The binder covers a mostly helical, arginine-rich surface of a bacterial PadR family transcriptional regulator, where charged side chains accompany a small nonpolar patch. It is a 63-residue minibinder that meets this surface with helices 1 and 3. All structures and outcomes here are predictions from a structural model, plausible but untested by experiment.

Target sequence: MSGKGLGDLERLALLAVLRLGDQAYAVSVRREIAEHTGRAASRGAVFVTLDRLERKGYLRSHMSEPTPERGGKAKRMFQVQASGIEALSTSLREIRELTRGLQVEGLPEWATS

Starting binder: PPPSPEEEEERFDEEFDSIFEEALEGNGAEAEERFERFLREQGVSEEEFEEEMRALRAFLAER

Co-folded model of the target and the binder:
């Protein structure tokens, strides 16, 4: 759990970066999460989460080319590292194994079969 | 024509991102003060202000 497990927003951010490909930076990641899950994570929380994932080695970043729209400032673009894939795989497997076979009213069958 | 609500949100998002990135490059105290001023000038809710300030402070403390 501590130091090894992914937090909820970390898992969503890793998935969002994978979905975005070469378009992933803090703004697009936050929007991707909201569009697919309805979860409106705060802008600061997403930024801190991405920075933390990079410091853990799960993401790598590079600066994009500056554009006039940002006053000449570059965007920090993110890519998922192999270690991030491993962490995400472990997290998703853990969720899958605990949800397998649950029979609880309100849980959809696709989530528990 | 005046910017749509979506265009205004995009501008806010991009400026927010830019200020946080500057915190990575600069003096933490100056970054916190500039960010506070930005949020106040934008008129965000008190709840949003406290949440975002907490996030920046946590970010700076982890560095």
């Amino acid at each position: 759990m501590s130091g090894k497990g992914l937090g909820d927003l970390e898992r969503l951010a890793l998935l969002a970066v994978l979905r975005l490909g070469d378009q992933a930076y803090a703004v697009s990641v936050r929007r991707e999460i909201a569009e697919h899950t309805g979860r409106a994570a705060s802008r600061g929380a997403v930024f801190v989460t991405l920075d933390r994932l990079e410091r853990k080695g799960y993401l790598r970043s590079h600066m994009s080319e500056p554009t006039p729209e940002r006053g000449g400032k570059a965007k920090r673009m993110f890519q998922v590292q192999a270690s991030g894939i491993e962490a995400l795989s472990t997290s998703l497997r853990e969720i899958r194994e605990l949800t397998r076979g649950l029979q609880v009213e309100g849980l959809p069958e696709w989530a528990t079969s | 024509p005046p910017p749509s609500p979506e265009e205004e949100e995009e501008r806010f998002d991009e400026e927010f991102d830019s200020i946080f990135e500057e915190a990575l490059e600069g003096n933490g105290a100056e970054a916190e003060e500039r960010f506070e001023r930005f949020l106040r000038e934008q008129g965000v809710s008190e709840e949003e202000f406290e949440e975002e300030m907490r996030a920046l402070r946590a970010f700076l403390a982890e560095r």

Each variant is compared with the template, meaning the best design so far. Residues belong to the binder unless marked as the target's.

The first variant, p.Phe12Asp + p.Asp17Val, ranks lower than the starting design. On the template's helix 1, Phe12 rests against target Arg43, while Asp17 touches target Val27 and pairs with target Arg70. The variant has no reliable pose, but losing an aromatic surface or a salt bridge could explain the drop.

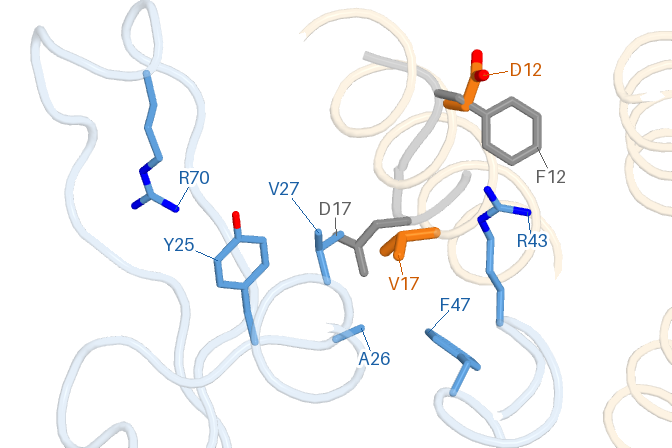
Substitutions p.Phe12Asp + p.Asp17Val near target Val27, Arg43 and Arg70, with old side chains gray, new ones orange and target residues blue. Throughout, dashed lines are the polar contacts of just the one model drawn; the description keeps to bonds found in a majority of the models.

With p.Asp13Glu + p.Glu14Lys, the design ranks far lower. Asp13 normally bridges target Arg31 and Arg43, and Glu14 hydrogen-bonds to target Tyr25 and pairs with target Arg70. The new geometry is uncertain. An extra methylene may misplace the first carboxylate, while lysine brings positive charge to an already basic surface.

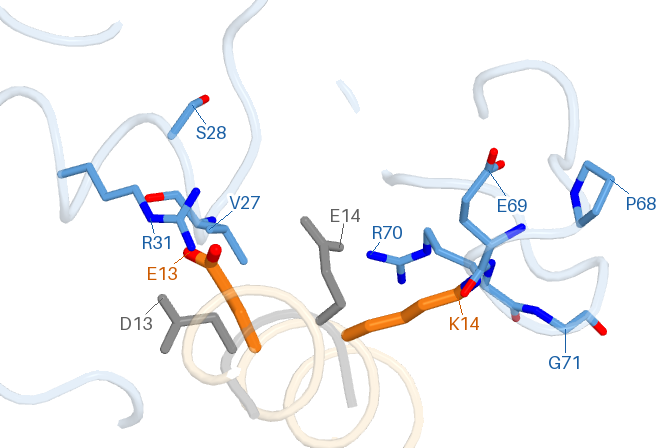
Substitutions p.Asp13Glu + p.Glu14Lys, overlaid on the template pose, with target Val27, Arg31 and Arg70.

The pair p.Asp13Ile + p.Glu52Gln is strongly disfavored by the calculation, which cannot place it confidently. Isoleucine cannot make the salt bridges of Asp13. On helix 3, Glu52 hydrogen-bonds to the backbone of target Arg43 and Gly44, where a helix begins, and a neutral amide probably suits such a site less well than a carboxylate.

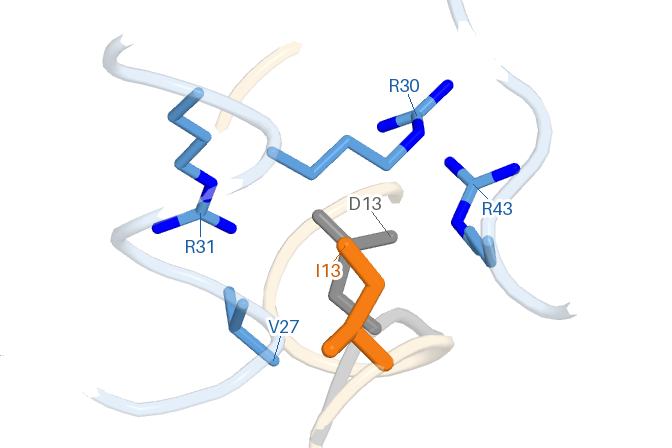
Substitution p.Asp13Ile, overlaid on the template pose, beside target Val27, Arg31 and Arg43.

Next, p.Glu10Gln + p.Phe59Met ranks higher and becomes the template. Glu10 only grazes target Arg31, whereas Gln10 hydrogen-bonds to it. Met59 keeps the phenylalanine's contacts with target Phe47 and Val48 but leaves target Asp51, so a flexible chain may fit this nonpolar patch more comfortably. Glu14 also switches its salt bridge from target Arg70 to target Lys75. Either substitution could account for the gain.

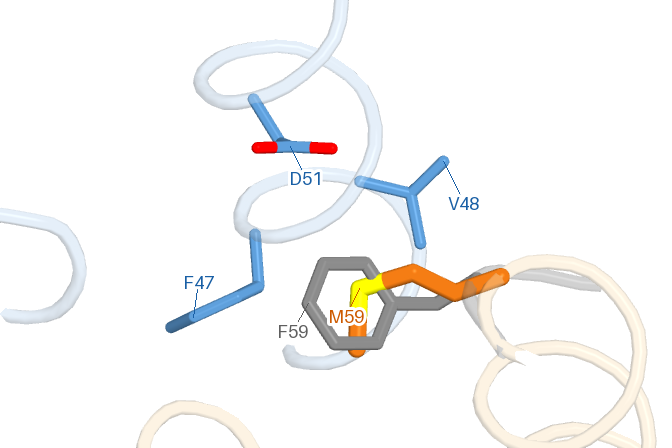
Substitution p.Phe59Met with target Phe47, Val48 and Asp51.

Against this template, p.Glu14Arg + p.Glu52Leu ranks much lower. Arginine reverses the charge that pairs with target Lys75, and leucine's side chain cannot hydrogen-bond to the backbone of target Arg43 and Gly44. Both are plausible costs, although there is no dependable structure in which to examine them.

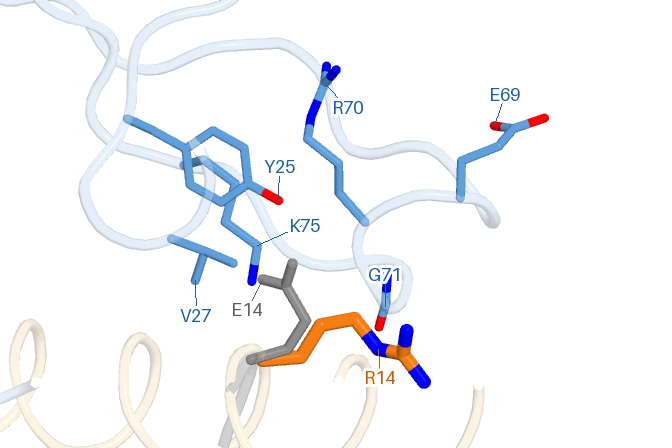
Substitution p.Glu14Arg, overlaid on the template pose, near target Tyr25, Arg70 and Lys75.

The calculation disfavors p.Glu14Gln + p.Glu21Val. Gln14 finds a hydrogen bond to the backbone of target Arg70 but gives up target Tyr25 and Lys75. Further along helix 1, Val21 still touches target Phe47 but loses the glutamate's packing and salt bridge with target Arg76. The new bond apparently does not repay these losses.

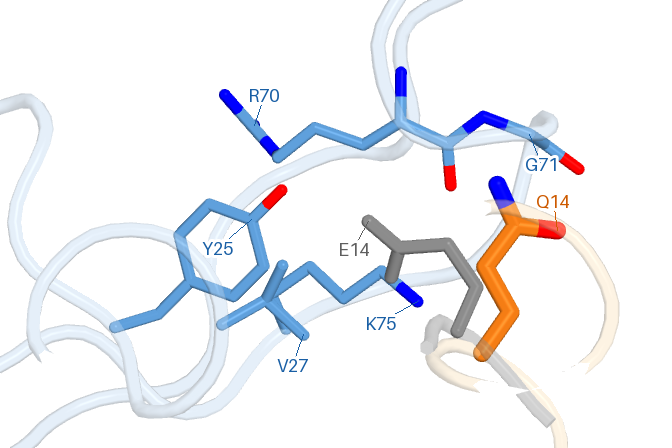
Substitution p.Glu14Gln among target Tyr25, Arg70 and Lys75.

Combining p.Glu14Ala + p.Met59Phe gives a design that ranks far lower, with no settled pose. Alanine lacks both the reach and the carboxylate that engage target Tyr25 and Lys75. Since phenylalanine at 59 sits against target Phe47 and Val48 in the starting design, position 14 is the likelier cause, though it is not tested alone.

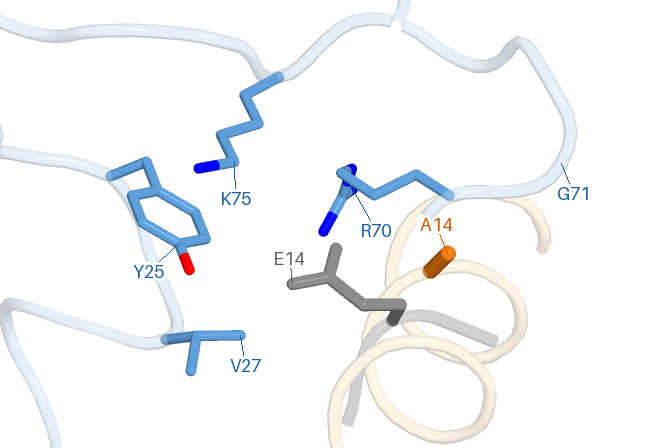
Substitution p.Glu14Ala with target Tyr25, Val27, Arg70 and Lys75.

Variant p.Glu14Arg + p.Phe16Leu is heavily disfavored. A positive side chain again replaces the acid beside target Arg70 and Lys75, and leucine removes the ring lying over target Arg43 and Gly44. Charge repulsion and poorer packing are reasonable guesses, as the modelled arrangement is unreliable.

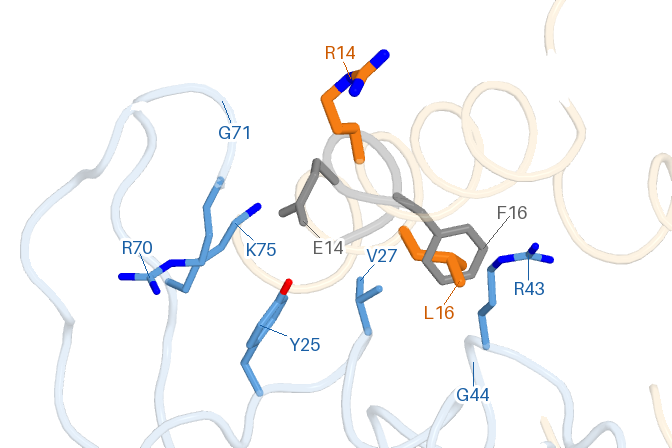
Substitutions p.Glu14Arg + p.Phe16Leu near target Tyr25, Arg43, Gly44 and Lys75.

The calculation favors p.Glu21Ile + p.Glu48Tyr, and both enter the template. Ile21 gives up the salt bridge to target Arg76, yet stays against target Arg76 and Phe47 and also reaches target Met63. Its extra carbon may supply reach that valine lacks. On helix 3, Tyr48 replaces a salt bridge to target Arg43 with a hydrogen bond. The two contributions cannot be separated.

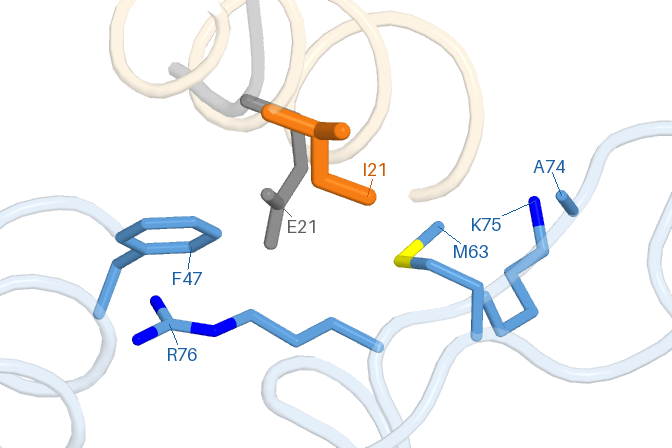
Substitution p.Glu21Ile with target Phe47, Met63 and Arg76.

Variant p.Tyr48Glu + p.Ala55Trp ranks higher and is carried forward. Where Ala55 touches only target Gly44, the tryptophan spreads over target Gly44, Ala45 and Val48 and hydrogen-bonds to target Ser42. Such small target residues plausibly leave room for a broad indole ring. The restored Glu48 only brushes target Arg43, which suggests, without proving, that Trp55 drives the gain. Elsewhere, Asp17 picks up target Phe47, while Glu15 loses a salt bridge to target Lys73.

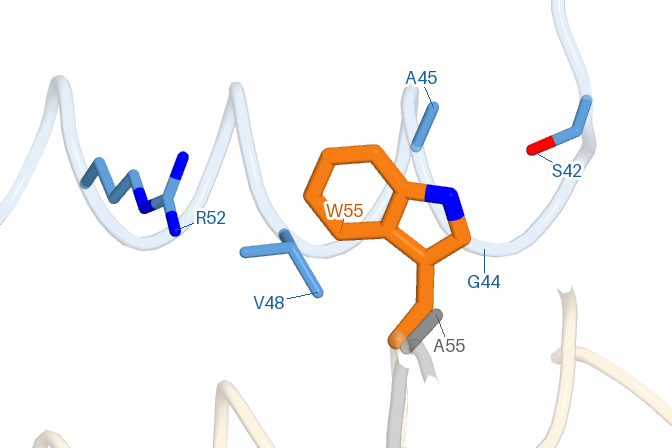
Substitution p.Ala55Trp beside target Ser42, Gly44, Ala45 and Val48.

Adding p.Gln10Leu + p.Phe16Trp makes the design rank lower. Leucine forfeits the hydrogen bond to target Arg31. Trp16 retains target Arg43 and Gly44 and adds target Phe47, but Asp17 loses that same residue, Met59 leaves target Val48, and Glu62 loses its salt bridge to target Arg55. The larger ring may gain its contact at the expense of the overall fit.

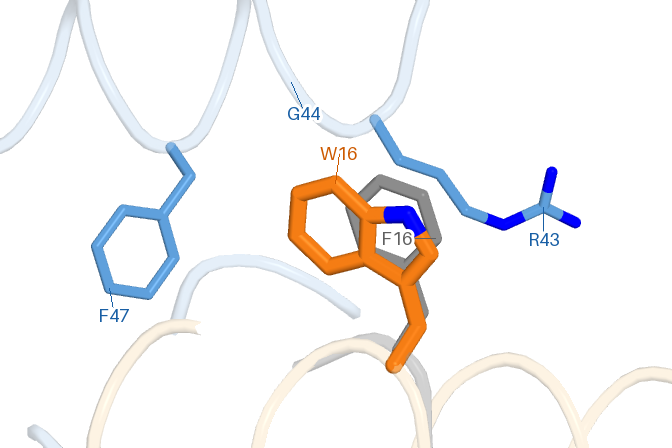
Substitution p.Phe16Trp with target Arg43, Gly44 and Phe47.

The helix 3 pair p.Trp55Tyr + p.Met59Phe is disfavored. Tyrosine covers the same residues as tryptophan but misses the hydrogen bond to target Ser42. Phe59 now meets target Asp51 instead of target Phe47 and Val48. Despite some new contacts on helix 1, Ile21 and Leu24 lose target Phe47 and Phe20 loses target Gly44, suggesting a disturbance across the nonpolar patch.

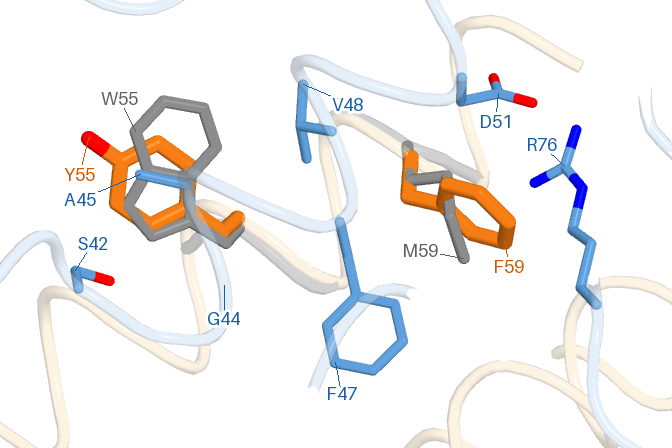
Substitutions p.Trp55Tyr + p.Met59Phe near target Ser42, Phe47, Val48 and Asp51.

With p.Asp13His + p.Glu22Tyr, the binder ranks far lower. His13 touches target Val27 and hydrogen-bonds to target Arg43, but the salt bridges to target Arg31 and Arg43 are gone. Nearby Glu9, Gln10 and Glu14 lose polar contacts too. Position 22 goes from marginal contact with target Lys73 to no lasting contact, so the missing aspartate is the more likely cause.

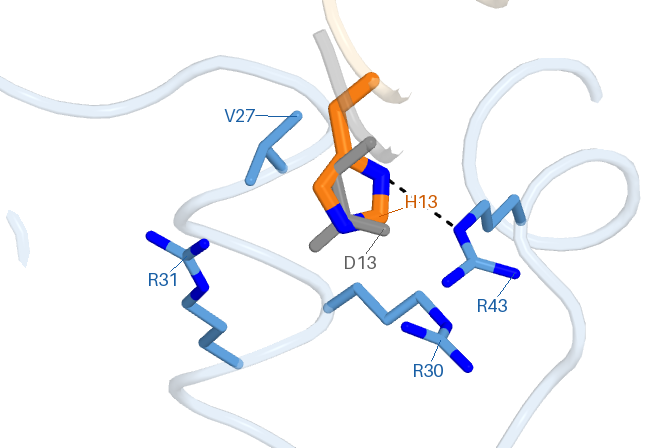
Substitution p.Asp13His among target Val27, Arg30, Arg31 and Arg43.

The calculation strongly disfavors p.Leu24Asp + p.Glu52Gln and offers no trustworthy pose. Aspartate puts a charge where leucine lies against target Phe47, and glutamine neutralizes the group bonded to the backbone of target Arg43 and Gly44. Either could be costly, the first through burying a charge and the second through weaker hydrogen bonding.

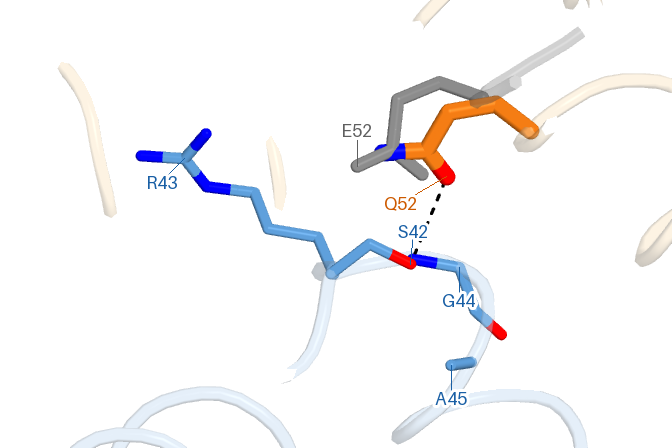
Substitution p.Glu52Gln beside target Ser42, Arg43, Gly44 and Ala45.

Variant p.Glu7Gln + p.Glu9Arg ranks about level with the template, which is kept. Position 7 has no stable contact with the target in either form. Arg9 loses the glutamate's salt bridge to target Arg43 and merely skims target Arg31, so this peripheral ion pair appears dispensable.

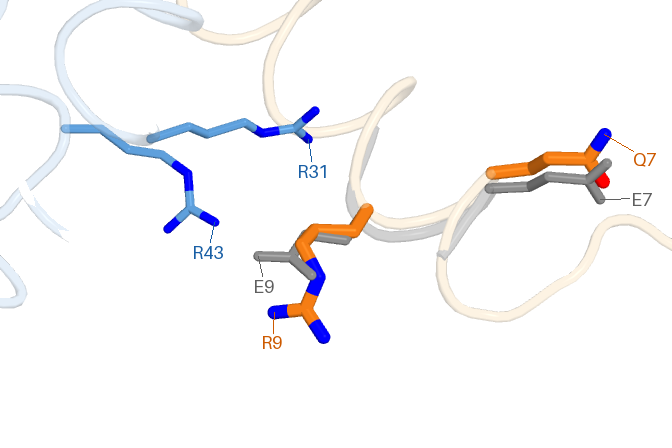
Substitutions p.Glu7Gln + p.Glu9Arg with target Arg31 and Arg43.

The combination p.Gln10Thr + p.Phe20Arg ranks much lower. Threonine preserves the hydrogen bond to target Arg31. Arg20 still meets target Phe47 but loses the phenylalanine's contact with target Gly44, and Glu52 loses its bond to the backbone of target Arg43. Swapping a central aromatic ring for a positive charge, facing a basic target, is probably the larger problem.

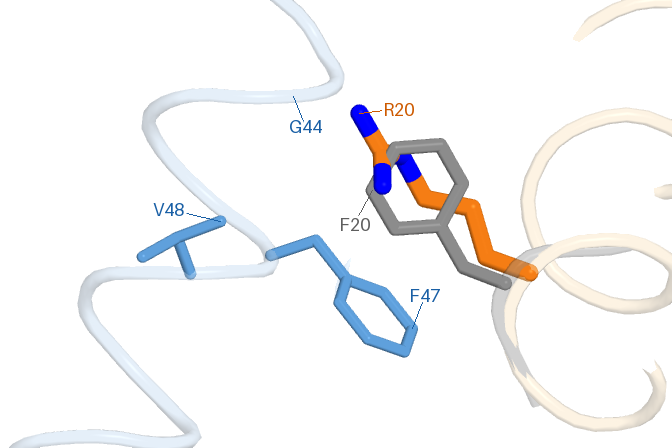
Substitution p.Phe20Arg near target Gly44, Phe47 and Val48.

The best design overall carries p.Glu10Gln + p.Glu21Ile + p.Ala55Trp + p.Phe59Met, with position 48 back at its original glutamate. It ranks far higher than the start, and its interface is predicted with confidence.

Final binder: PPPSPEEEEQRFDEEFDSIFIEALEGNGAEAEERFERFLREQGVSEEEFEEEMRWLRAMLAER

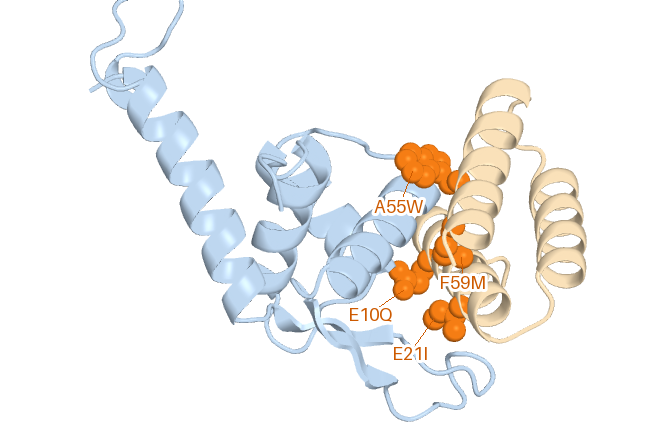
The whole final complex, with the target pale blue, the binder pale orange and side chains that differ from the start as orange spheres.

For this target, the predictions favor well-placed acids around a closely fitted nonpolar center. The main acids appear to be Asp13 between target Arg31 and Arg43, Glu14 beside target Tyr25 and Arg70 or Lys75, and Glu52 at the backbone of target Arg43 and Gly44. Every variant replacing one of them ranks lower, although each also carries a second substitution. Asp17 adds a salt bridge to target Arg70, Glu62 pairs with target Arg52 and Arg55, and a neutral polar residue at 10 reaches target Arg31.

In the center, the predictions favor hydrophobic Phe20, Ile21, Leu24 and Met59 around target Phe47, Phe16 over target Arg43 and Gly44, and Trp55 covering target Gly44, Ala45 and Val48 while bonding to target Ser42. They disfavor designs with positive charge at 14 or 20, aspartate in place of the hydrophobic residues at 12 or 24, or a bulkier ring at 16. Acids at 9, 21 and 48 appear replaceable, so even on this basic surface, where a salt bridge sits seems to matter more than simply having one.